# Mutating a nanobody against a Hyalangium thioredoxin family protein

Target, a thioredoxin family protein from Hyalangium: MSGKPQEVNGEALARAVASSPVPVLVDLWAPWCAPCRAATPVVEAVGKAQAGRLLVLKLNTDEHPQAASALGVRGIPTFVVYAQGREVARRSGLMPRAEMERWVMEAQGGSAGMRT

Starting nanobody: QVQLVESGGGLVQAGGSLRLSCAASGYTSSIQYVGWFRQAPGKEREGVAAMIIGLGTTLYADSVKGRFTISRDKGKNTVYLQMDSLKPEDTATYYCAAYVDSSESVLELQWGQGTQVTVSS

Here is the predicted structure of the unmutated complex.
């Protein structure tokens, strides 16, 4: 697995979330959105760093407004982490790579339960 | 800081027409996207039509293509939805929404209060 972000519609997103054996990072974006475009290399770098351990998806909110509405998108870019079929973290806005890597790792660890 | 106010809703017979208006105020130069959404009772809110301001691109849901037209009056900061050949299934609350620039590296979606459209047979 390359860890490359894959473009999906709402149905493909739902299927991936339900069946993925690894956590799913979803980038909710639009092509005309400048901070969304700036986030692309960040999301790519995170996916590459966790290739085989993280599935990375992109959903174009212009092309799939019903899916975006159903997901409760209130800003773009918005990033959502799913683990074991459920949403475990959500965050809006461009962030530096190190911050996103930490956030995604924390979401995975936090969603795996309390390890105390 | 953008406020959106919808108007032009009402009761109309099937086959009729209505024009909805979305008047924007505040920092309107920050608006990058204006869209119309609708929600019928018991159903999910769905996108109907949208305009990408910088590109002039328009987008339509398949269910309204050829019947609805989104347009803009830049001088009045107003976006319109012309709805022709209305059907009872077009009955819904219609909402205007806009993505606006933010200094926080995110475009935030701002919503109007909605306007009711009822299409009788």
């Amino acid at each position: 697995m390359s860890g490359k972000p894959q473009e999906v519609n709402g149905e493909a997103l739902a299927r991936a979330v339900a069946s993925s054996p690894v956590p799913v990072l979803v980038d909710l974006w639009a092509p005309w959105c400048a901070p969304c475009r700036a986030a692309t290399p960040v999301v790519e770098a995170v996916g590459k760093a966790q290739a085989g351990r993280l599935l990375v998806l992109k959903l174009n909110t212009d092309e799939h407004p019903q899916a975006a509405s159903a997901l409760g998108v209130r800003g773009i870019p918005t990033f959502v982490v799913y683990a074991q079929g459920r949403e475990v973290a959500r965050r809006s806005g461009l962030m530096p790579r190190a911050e996103m890597e930490r956030w995604v790792m924390e979401a995975q660890g936090g969603s795996a339960g309390m390890r105390t | 800081q953008v406020q959106l106010v919808e108007s032009g809703g009402g009761l109309v017979q099937a086959g009729g027409s209505l024009r909805l208006s979305c008047a924007a105020s505040g920092y309107t130069s920050s608006i990058q996207y204006v869209g119309w959404f609708r929600q019928a009772p018991g159903k999910e809110r769905e996108g109907v039509a949208a305009m990408i301001i910088g590109l002039g691109t328009t987008l339509y849901a398949d269910s309204v293509k050829g019947r609805f037209t989104i347009s803009r009056d830049k001088g009045k900061n107003t976006v319109y939805l012309q709805m022709d050949s209305l059907k009872p299934e077009d009955t819904a609350t219609y909402y205007c929404a806009a993505y606006v620039d933010s200094s926080e590296s995110v475009l935030e979606l701002q919503w109007g209060q909605g306007t009711q459209v009822t299409v009788s047979s």

The site consists mostly of target loops: Trp32 and Cys33, Thr61 and Asp62, Val73 to Pro77, and Gly93 and Leu94. Helical residues Ala34, Pro35, Gln66 and Ser69 and the strand residue Ser92 complete it. All structures and binding outcomes here are computer predictions, not measurements.

At the start, all three of the binder's complementarity-determining loops (CDRs) touch target Trp32. CDR3 also forms backbone hydrogen bonds with target Arg74, Ile76 and Leu94, while the framework meets target Gln66 and Ser69. Each round mutates the best design so far, called the parent.

## 1. I52L and Y99A

The sequence containing I52L and Y99A is predicted to bind the target far more loosely. In the parent, CDR2's Ile52 rests against target Trp32, and CDR3's Tyr99 lies against target Trp32, Gly75 and Ile76. The variant cannot be placed reliably on the target, so its contacts are unknown. Losing the large tyrosine ring is a plausible cause, though the leucine may contribute. Both mutations are dropped.

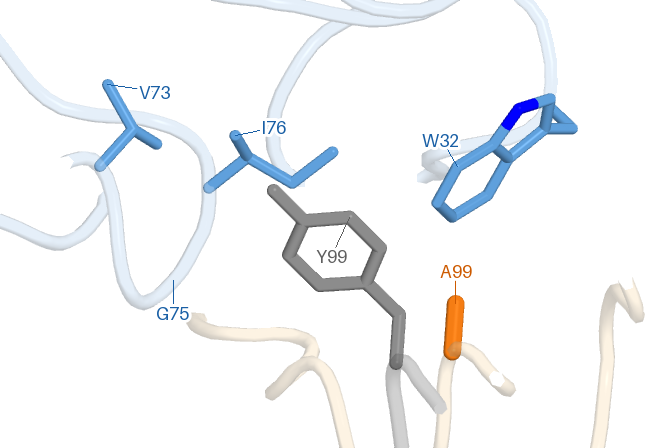
Y99A beside target Trp32, Gly75 and Ile76, with the old side chain gray, the new one orange and target residues blue. Only one of the repeated predictions is pictured each time, with dashes for its possible hydrogen bonds; the text goes by what most predictions agree on, which may be fewer bonds.

## 2. Y33R

Y33R, applied to the starting nanobody, yields a tighter predicted binder. Tyr33 in CDR1 touches target Trp32. Arginine keeps that contact and adds a salt bridge to target Asp62. The gain probably arises because its long stem can lie against the indole ring while its charged tip reaches the carboxylate. This variant becomes the parent.

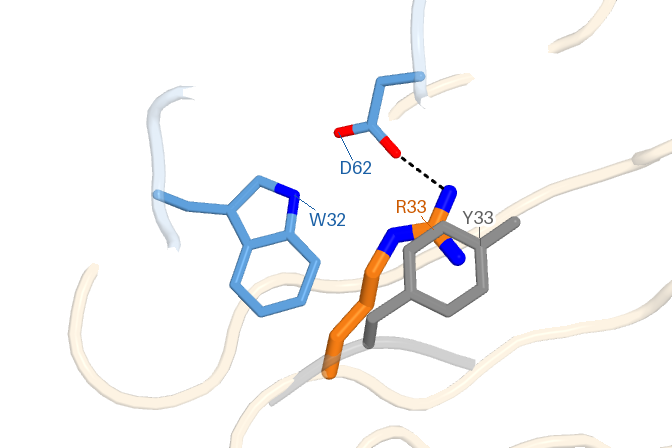
Y33R with target Trp32 and Asp62.

## 3. S105Y

The S105Y variant shows essentially unchanged binding in the model. Ser105 in CDR3 touches target Gly93 and Leu94 and shares a backbone hydrogen bond with the latter. Tyrosine loses the Gly93 contact but keeps both interactions with Leu94. A bond between backbones needs no particular side chain, which may explain the tolerance. The parent stays.

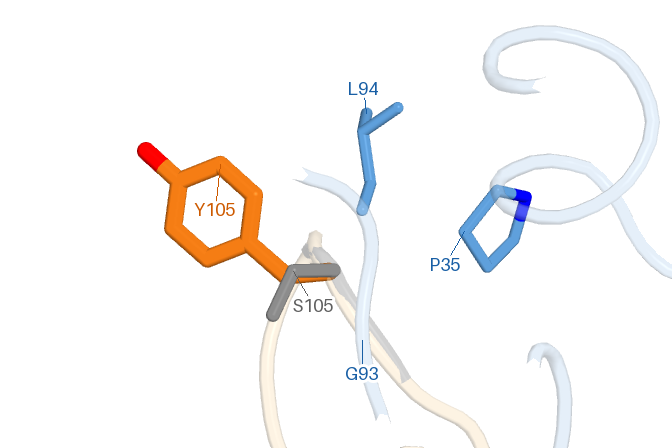
S105Y with target Pro35, Gly93 and Leu94.

## 4. Y99W and S105N

The sequence containing Y99W and S105N is expected to bind more loosely. Binder Trp99 retains the tyrosine's contacts and also reaches target Arg74, while binder Asn105 makes the same contacts as serine. No lost contact explains the decline. The larger ring may fit less comfortably, but its effect is not isolated. Neither mutation is kept.

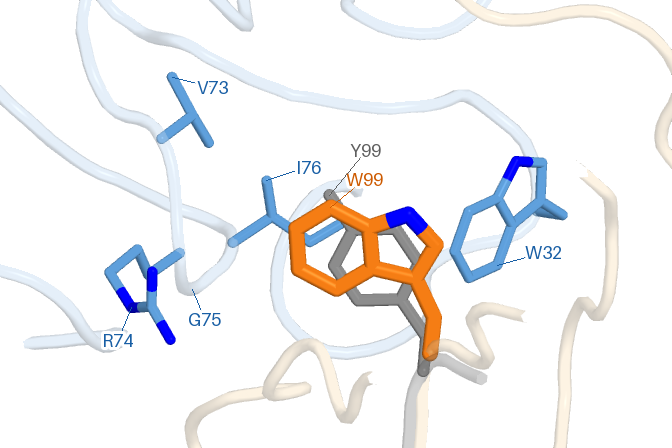
Y99W with target Trp32, Arg74, Gly75 and Ile76.

## 5. Y99F and L107F

Applied together, Y99F and L107F yield a looser predicted binder. Binder Phe99 lacks the hydroxyl but touches the same residues as tyrosine. In CDR3, Leu107 lies against target Trp32, Cys33 and Pro35 and hydrogen-bonds to target Ile76, backbone to backbone. Phenylalanine keeps all of this except the Cys33 contact, and binder Arg33 gains packing against target Asp62. Either mutation could be responsible, and both are discarded.

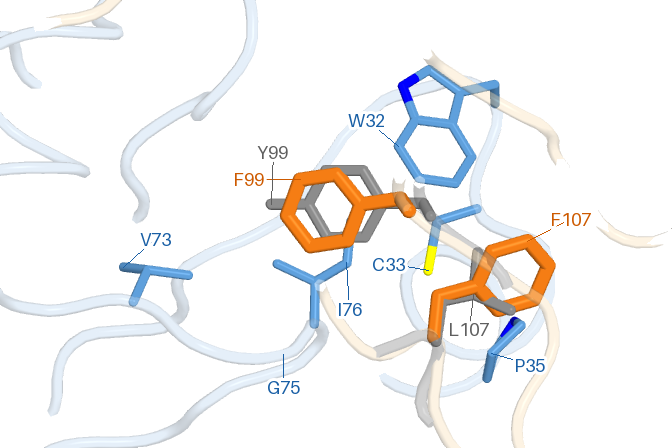
L107F and Y99F with target Trp32, Cys33, Pro35, Gly75 and Ile76.

## 6. I52F and L107I

The variant with I52F and L107I shows reduced predicted binding. Binder Phe52 still meets target Trp32, and binder Ile107 preserves all of leucine's interactions, so the contacts do not explain the loss. Both positions stay hydrophobic, which suggests a problem of shape, perhaps the bulkier ring or isoleucine's branch near the backbone. The parent is retained.

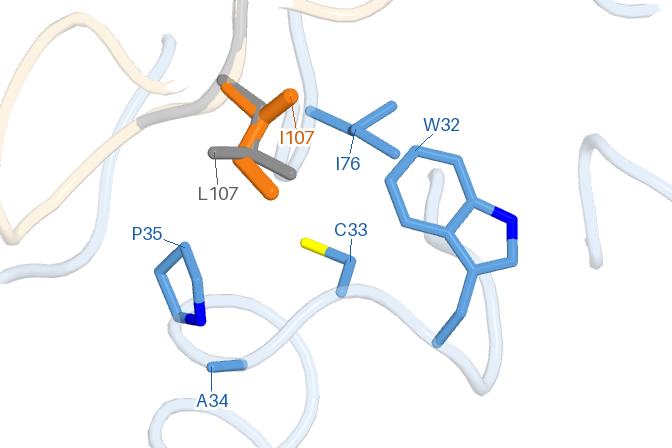
L107I with target Trp32, Cys33, Pro35 and Ile76.

## 7. I52N, L59F and S105E

The sequence containing I52N, L59F and S105E is computed to bind about as tightly as the parent. Binder Asn52 still touches target Trp32, and binder Glu105 keeps serine's interactions with target Gly93 and Leu94. In CDR2, Phe59 gives up leucine's contact with target Asp62. These positions appear tolerant, although opposing effects could cancel. None of the mutations is carried forward.

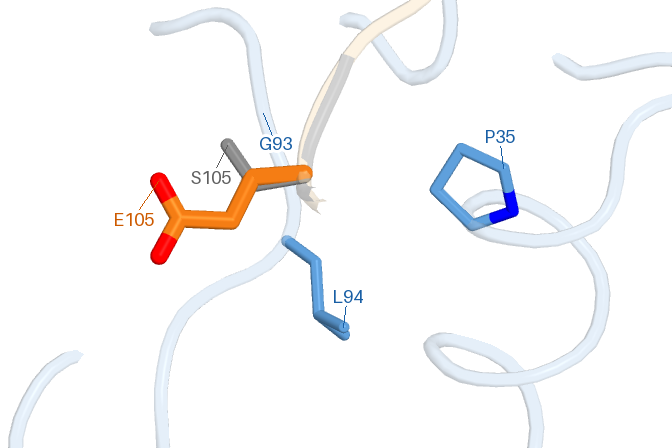
S105E with target Pro35, Gly93 and Leu94.

## 8. R33L and E108R

Introducing R33L and E108R yields a looser binder in the model. Binder Leu33 still rests on target Trp32 but cannot form the salt bridge to target Asp62. In CDR3, Arg108 only grazes target Arg74 and Gly75, as glutamate does, and also brushes target Ser92, which binder Val106 now contacts. Given round 2, the missing salt bridge is the likelier cause, though the charge reversal at 108 may matter too. Both are dropped.

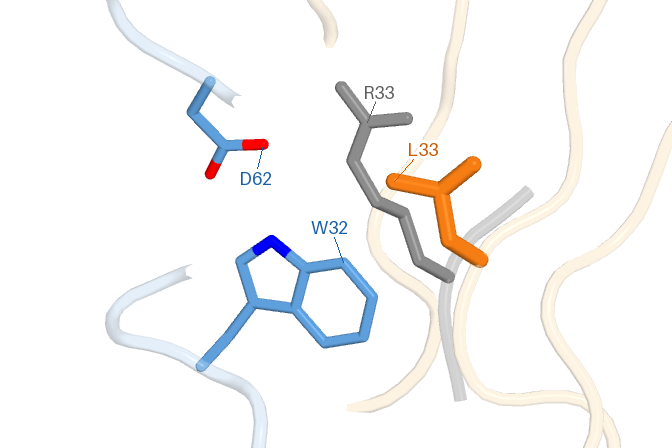
R33L with target Trp32 and Asp62.

## 9. Y99H

The Y99H variant shows weaker predicted binding. Binder His99 keeps the contacts with target Trp32 and Ile76 but loses Gly75, while framework Glu46 gains one with target Gln66. The smaller, more polar ring probably covers this patch less well. Tyr99 stays in the binder.

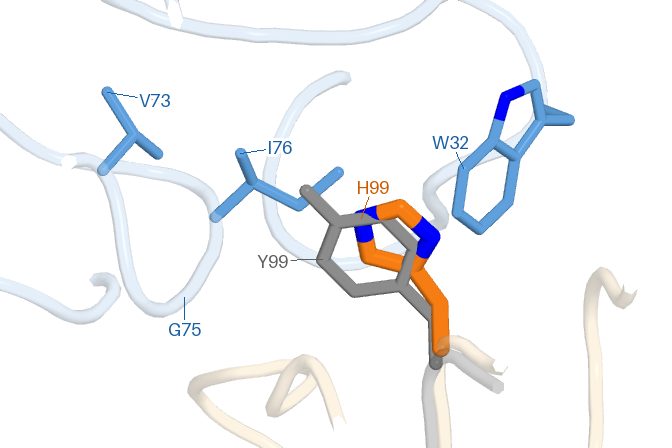
Y99H with target Trp32, Gly75 and Ile76.

## 10. V106I

The sequence containing V106I is predicted to bind with much the same tightness. Val106 in CDR3 touches target Gly75 and Gly93, and isoleucine, one carbon larger, also reaches target Ser92. There seems to be room for the extra bulk but little reward. The parent is unchanged.

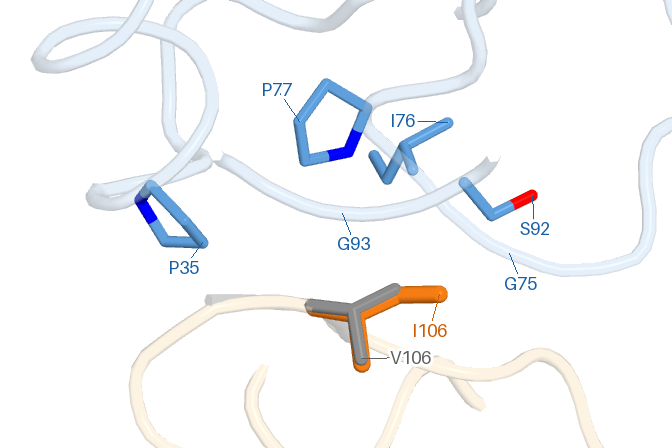
V106I with target Gly75, Ser92 and Gly93.

## 11. S105G and V106I

S105G and V106I together yield a binder modelled as roughly equivalent to the parent. Binder Gly105 no longer lies against target Gly93 and Leu94, yet its backbone hydrogen bond to Leu94 survives. Binder Ile106 trades target Gly75 for Ser92 and keeps Gly93. This again suggests that the side chain at 105 adds little in this parent. Neither mutation is adopted.

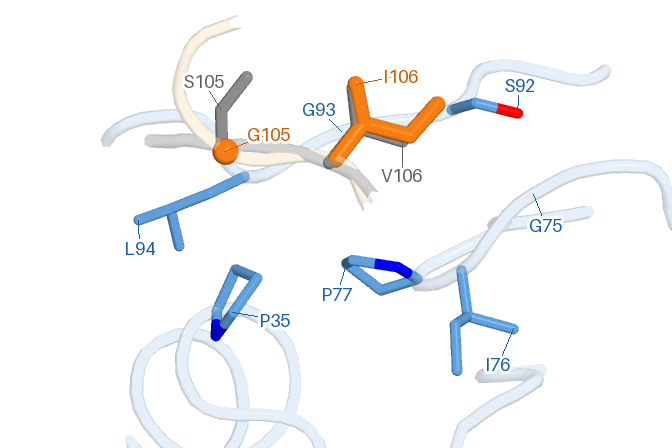
V106I and S105G with target Gly75, Ser92, Gly93 and Leu94.

## 12. D101R, V106I and L107F

The variant with D101R, V106I and L107F shows improved predicted binding. CDR3 position 101 has no lasting target contact as either aspartate or arginine. Binder Ile106 again exchanges target Gly75 for Ser92, and framework Glu46 picks up target Gln66. Binder Phe107 keeps all of leucine's interactions, this time including target Cys33.

Since V106I alone makes little difference, the gain may come from the ring's broader nonpolar surface, an indirect effect of the charge reversal, or the combination. All three mutations enter the parent.

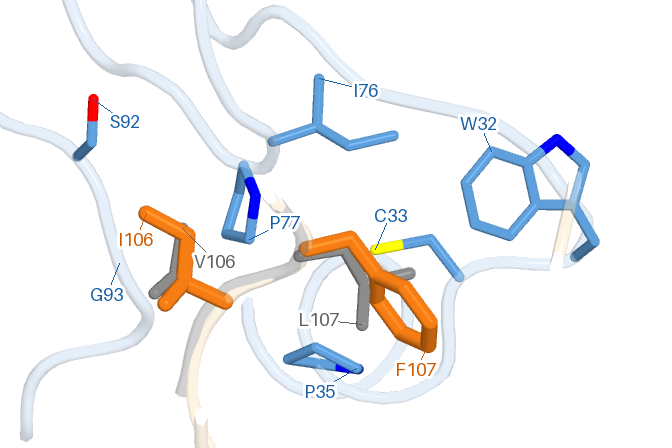
L107F and V106I with target Trp32, Cys33, Pro35, Ser92 and Gly93.

## 13. Q32G and F107W

The sequence containing Q32G and F107W is predicted to bind more tightly. In CDR1, Gln32 leans on target Trp32, which glycine hardly reaches. Binder Trp107 keeps the contacts with target Trp32, Cys33 and Pro35 and the backbone bond to Ile76. Binder Arg33 gains a hydrogen bond to the backbone of target Thr61, while framework Glu46 leaves target Gln66.

The indole may cover the nonpolar patch more fully, or glycine may let CDR1 settle differently. The two effects cannot be separated, and both mutations are kept.

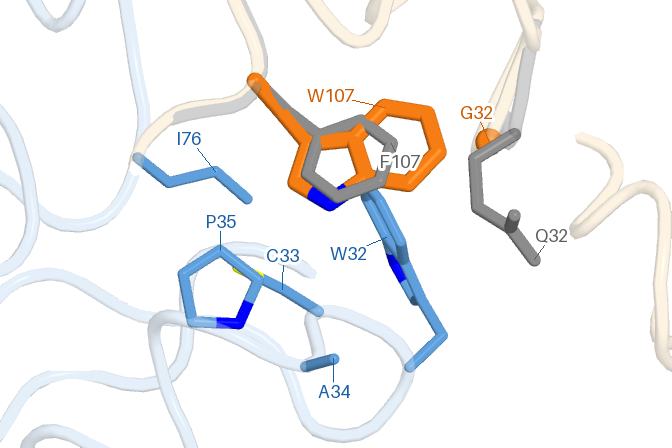
F107W and Q32G with target Trp32, Cys33, Pro35 and Ile76.

## 14. S30G

S30G, applied to this parent, yields a binder of about equal predicted strength. Neither serine nor glycine at this CDR1 position holds a contact with the target, which probably explains the indifference. Framework Phe37 gains a contact with target Pro65 without evident benefit. The mutation is not kept.

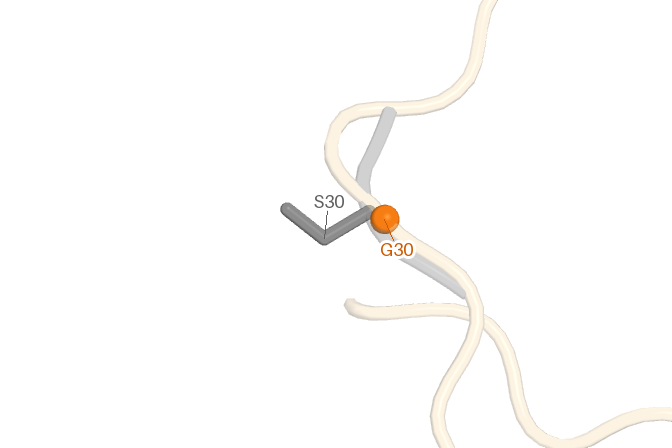
S30G, with no target residue near enough to be drawn.

## 15. Y99F and W107F

The variant with Y99F and W107F shows nearly unchanged computed binding. Both phenylalanines preserve the contacts of the residues they replace. Binder Ile106 gains target Gly75, and binder Arg33 loses its hydrogen bond to target Thr61. Neither the hydroxyl at 99 nor the indole at 107 seems essential here. The same pair of phenylalanines fares worse against the parent of round 5, so the surrounding sequence may matter. The parent stands.

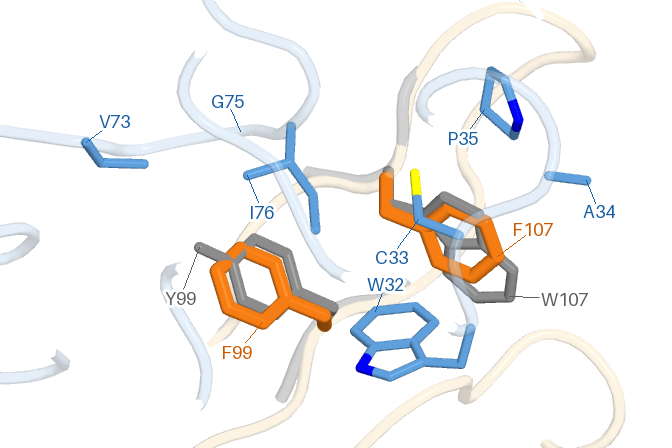
W107F and Y99F with target Trp32, Cys33, Pro35, Gly75 and Ile76.

## 16. R33K and S105Y

The sequence containing R33K and S105Y is expected to bind more tightly. Binder Lys33 keeps the contact with target Trp32 and the salt bridge to Asp62, but loses arginine's packing against Asp62 and its bond to Thr61. Binder Tyr105 interacts with target Leu94 as serine does. The contacts do not explain the gain. S105Y is neutral in round 3, but the parent has since changed, so neither mutation can take sole credit. Both are carried forward.

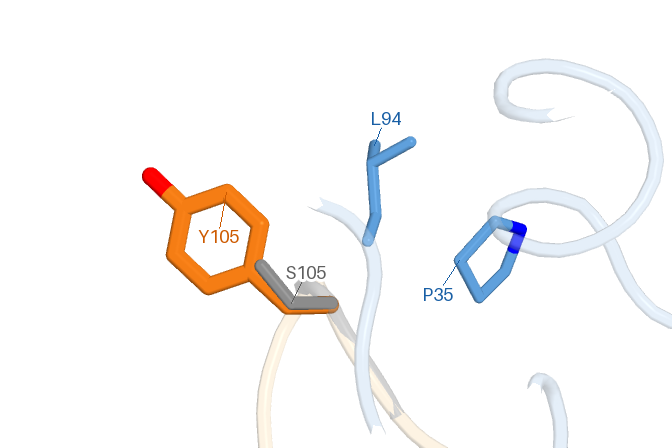
S105Y with target Pro35 and Leu94.

## 17. L59V and E108D

Applying L59V and E108D yields a looser predicted binder. Binder Val59 loses leucine's contact with target Asp62, and binder Asp108, like glutamate, only skims target Arg74 and Gly75. Both side chains are shorter, but the same Asp62 contact disappears without net cost in round 7, so the cause is uncertain. Neither mutation is kept.

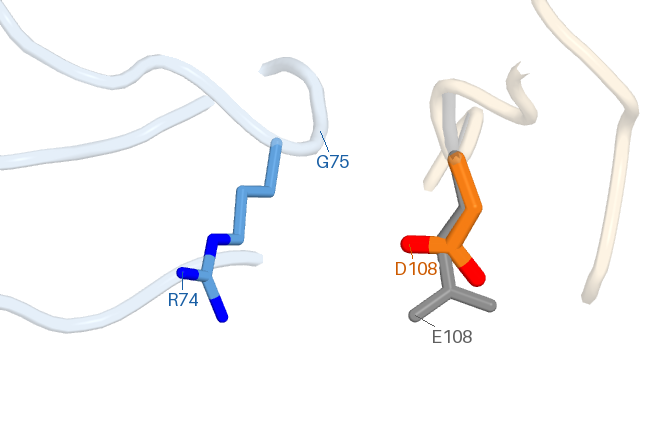
E108D with target Arg74 and Gly75.

## The resulting design and what the target favors

The best design overall comes from round 16: QVQLVESGGGLVQAGGSLRLSCAASGYTSSIGKVGWFRQAPGKEREGVAAMIIGLGTTLYADSVKGRFTISRDKGKNTVYLQMDSLKPEDTATYYCAAYVRSSEYIWELQWGQGTQVTVSS

It differs from the start by Q32G, Y33K, D101R, S105Y, V106I and L107W. Its predicted binding is far better, and its interface is modelled with confidence.

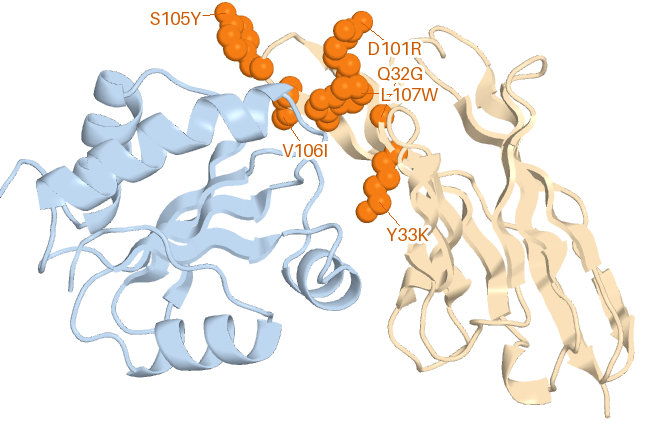
The whole final complex, with the target pale blue, the binder pale orange and side chains that differ from the start as orange spheres.

The predictions favor a binder that surrounds target Trp32 and pairs a positive charge with target Asp62. Lysine or arginine at binder position 33 serves both purposes. Position 99 is best left as tyrosine, against target Trp32, Gly75 and Ile76, with phenylalanine tolerated in one setting. Position 107 suits a large hydrophobic side chain against target Trp32, Cys33 and Pro35, and is aromatic in the best designs.

Backbone hydrogen bonds from binder positions 105, 107 and 109 to target Leu94, Ile76 and Arg74, respectively, appear to anchor CDR3. The side chain at 105 can vary widely, and 106 accepts valine or isoleucine.

The predictions disfavor histidine at binder position 99 and giving up the positive charge at 33. Alanine or tryptophan at 99, I52F with L107I, and L59V with E108D also look worth avoiding, although that evidence comes only from combined mutations.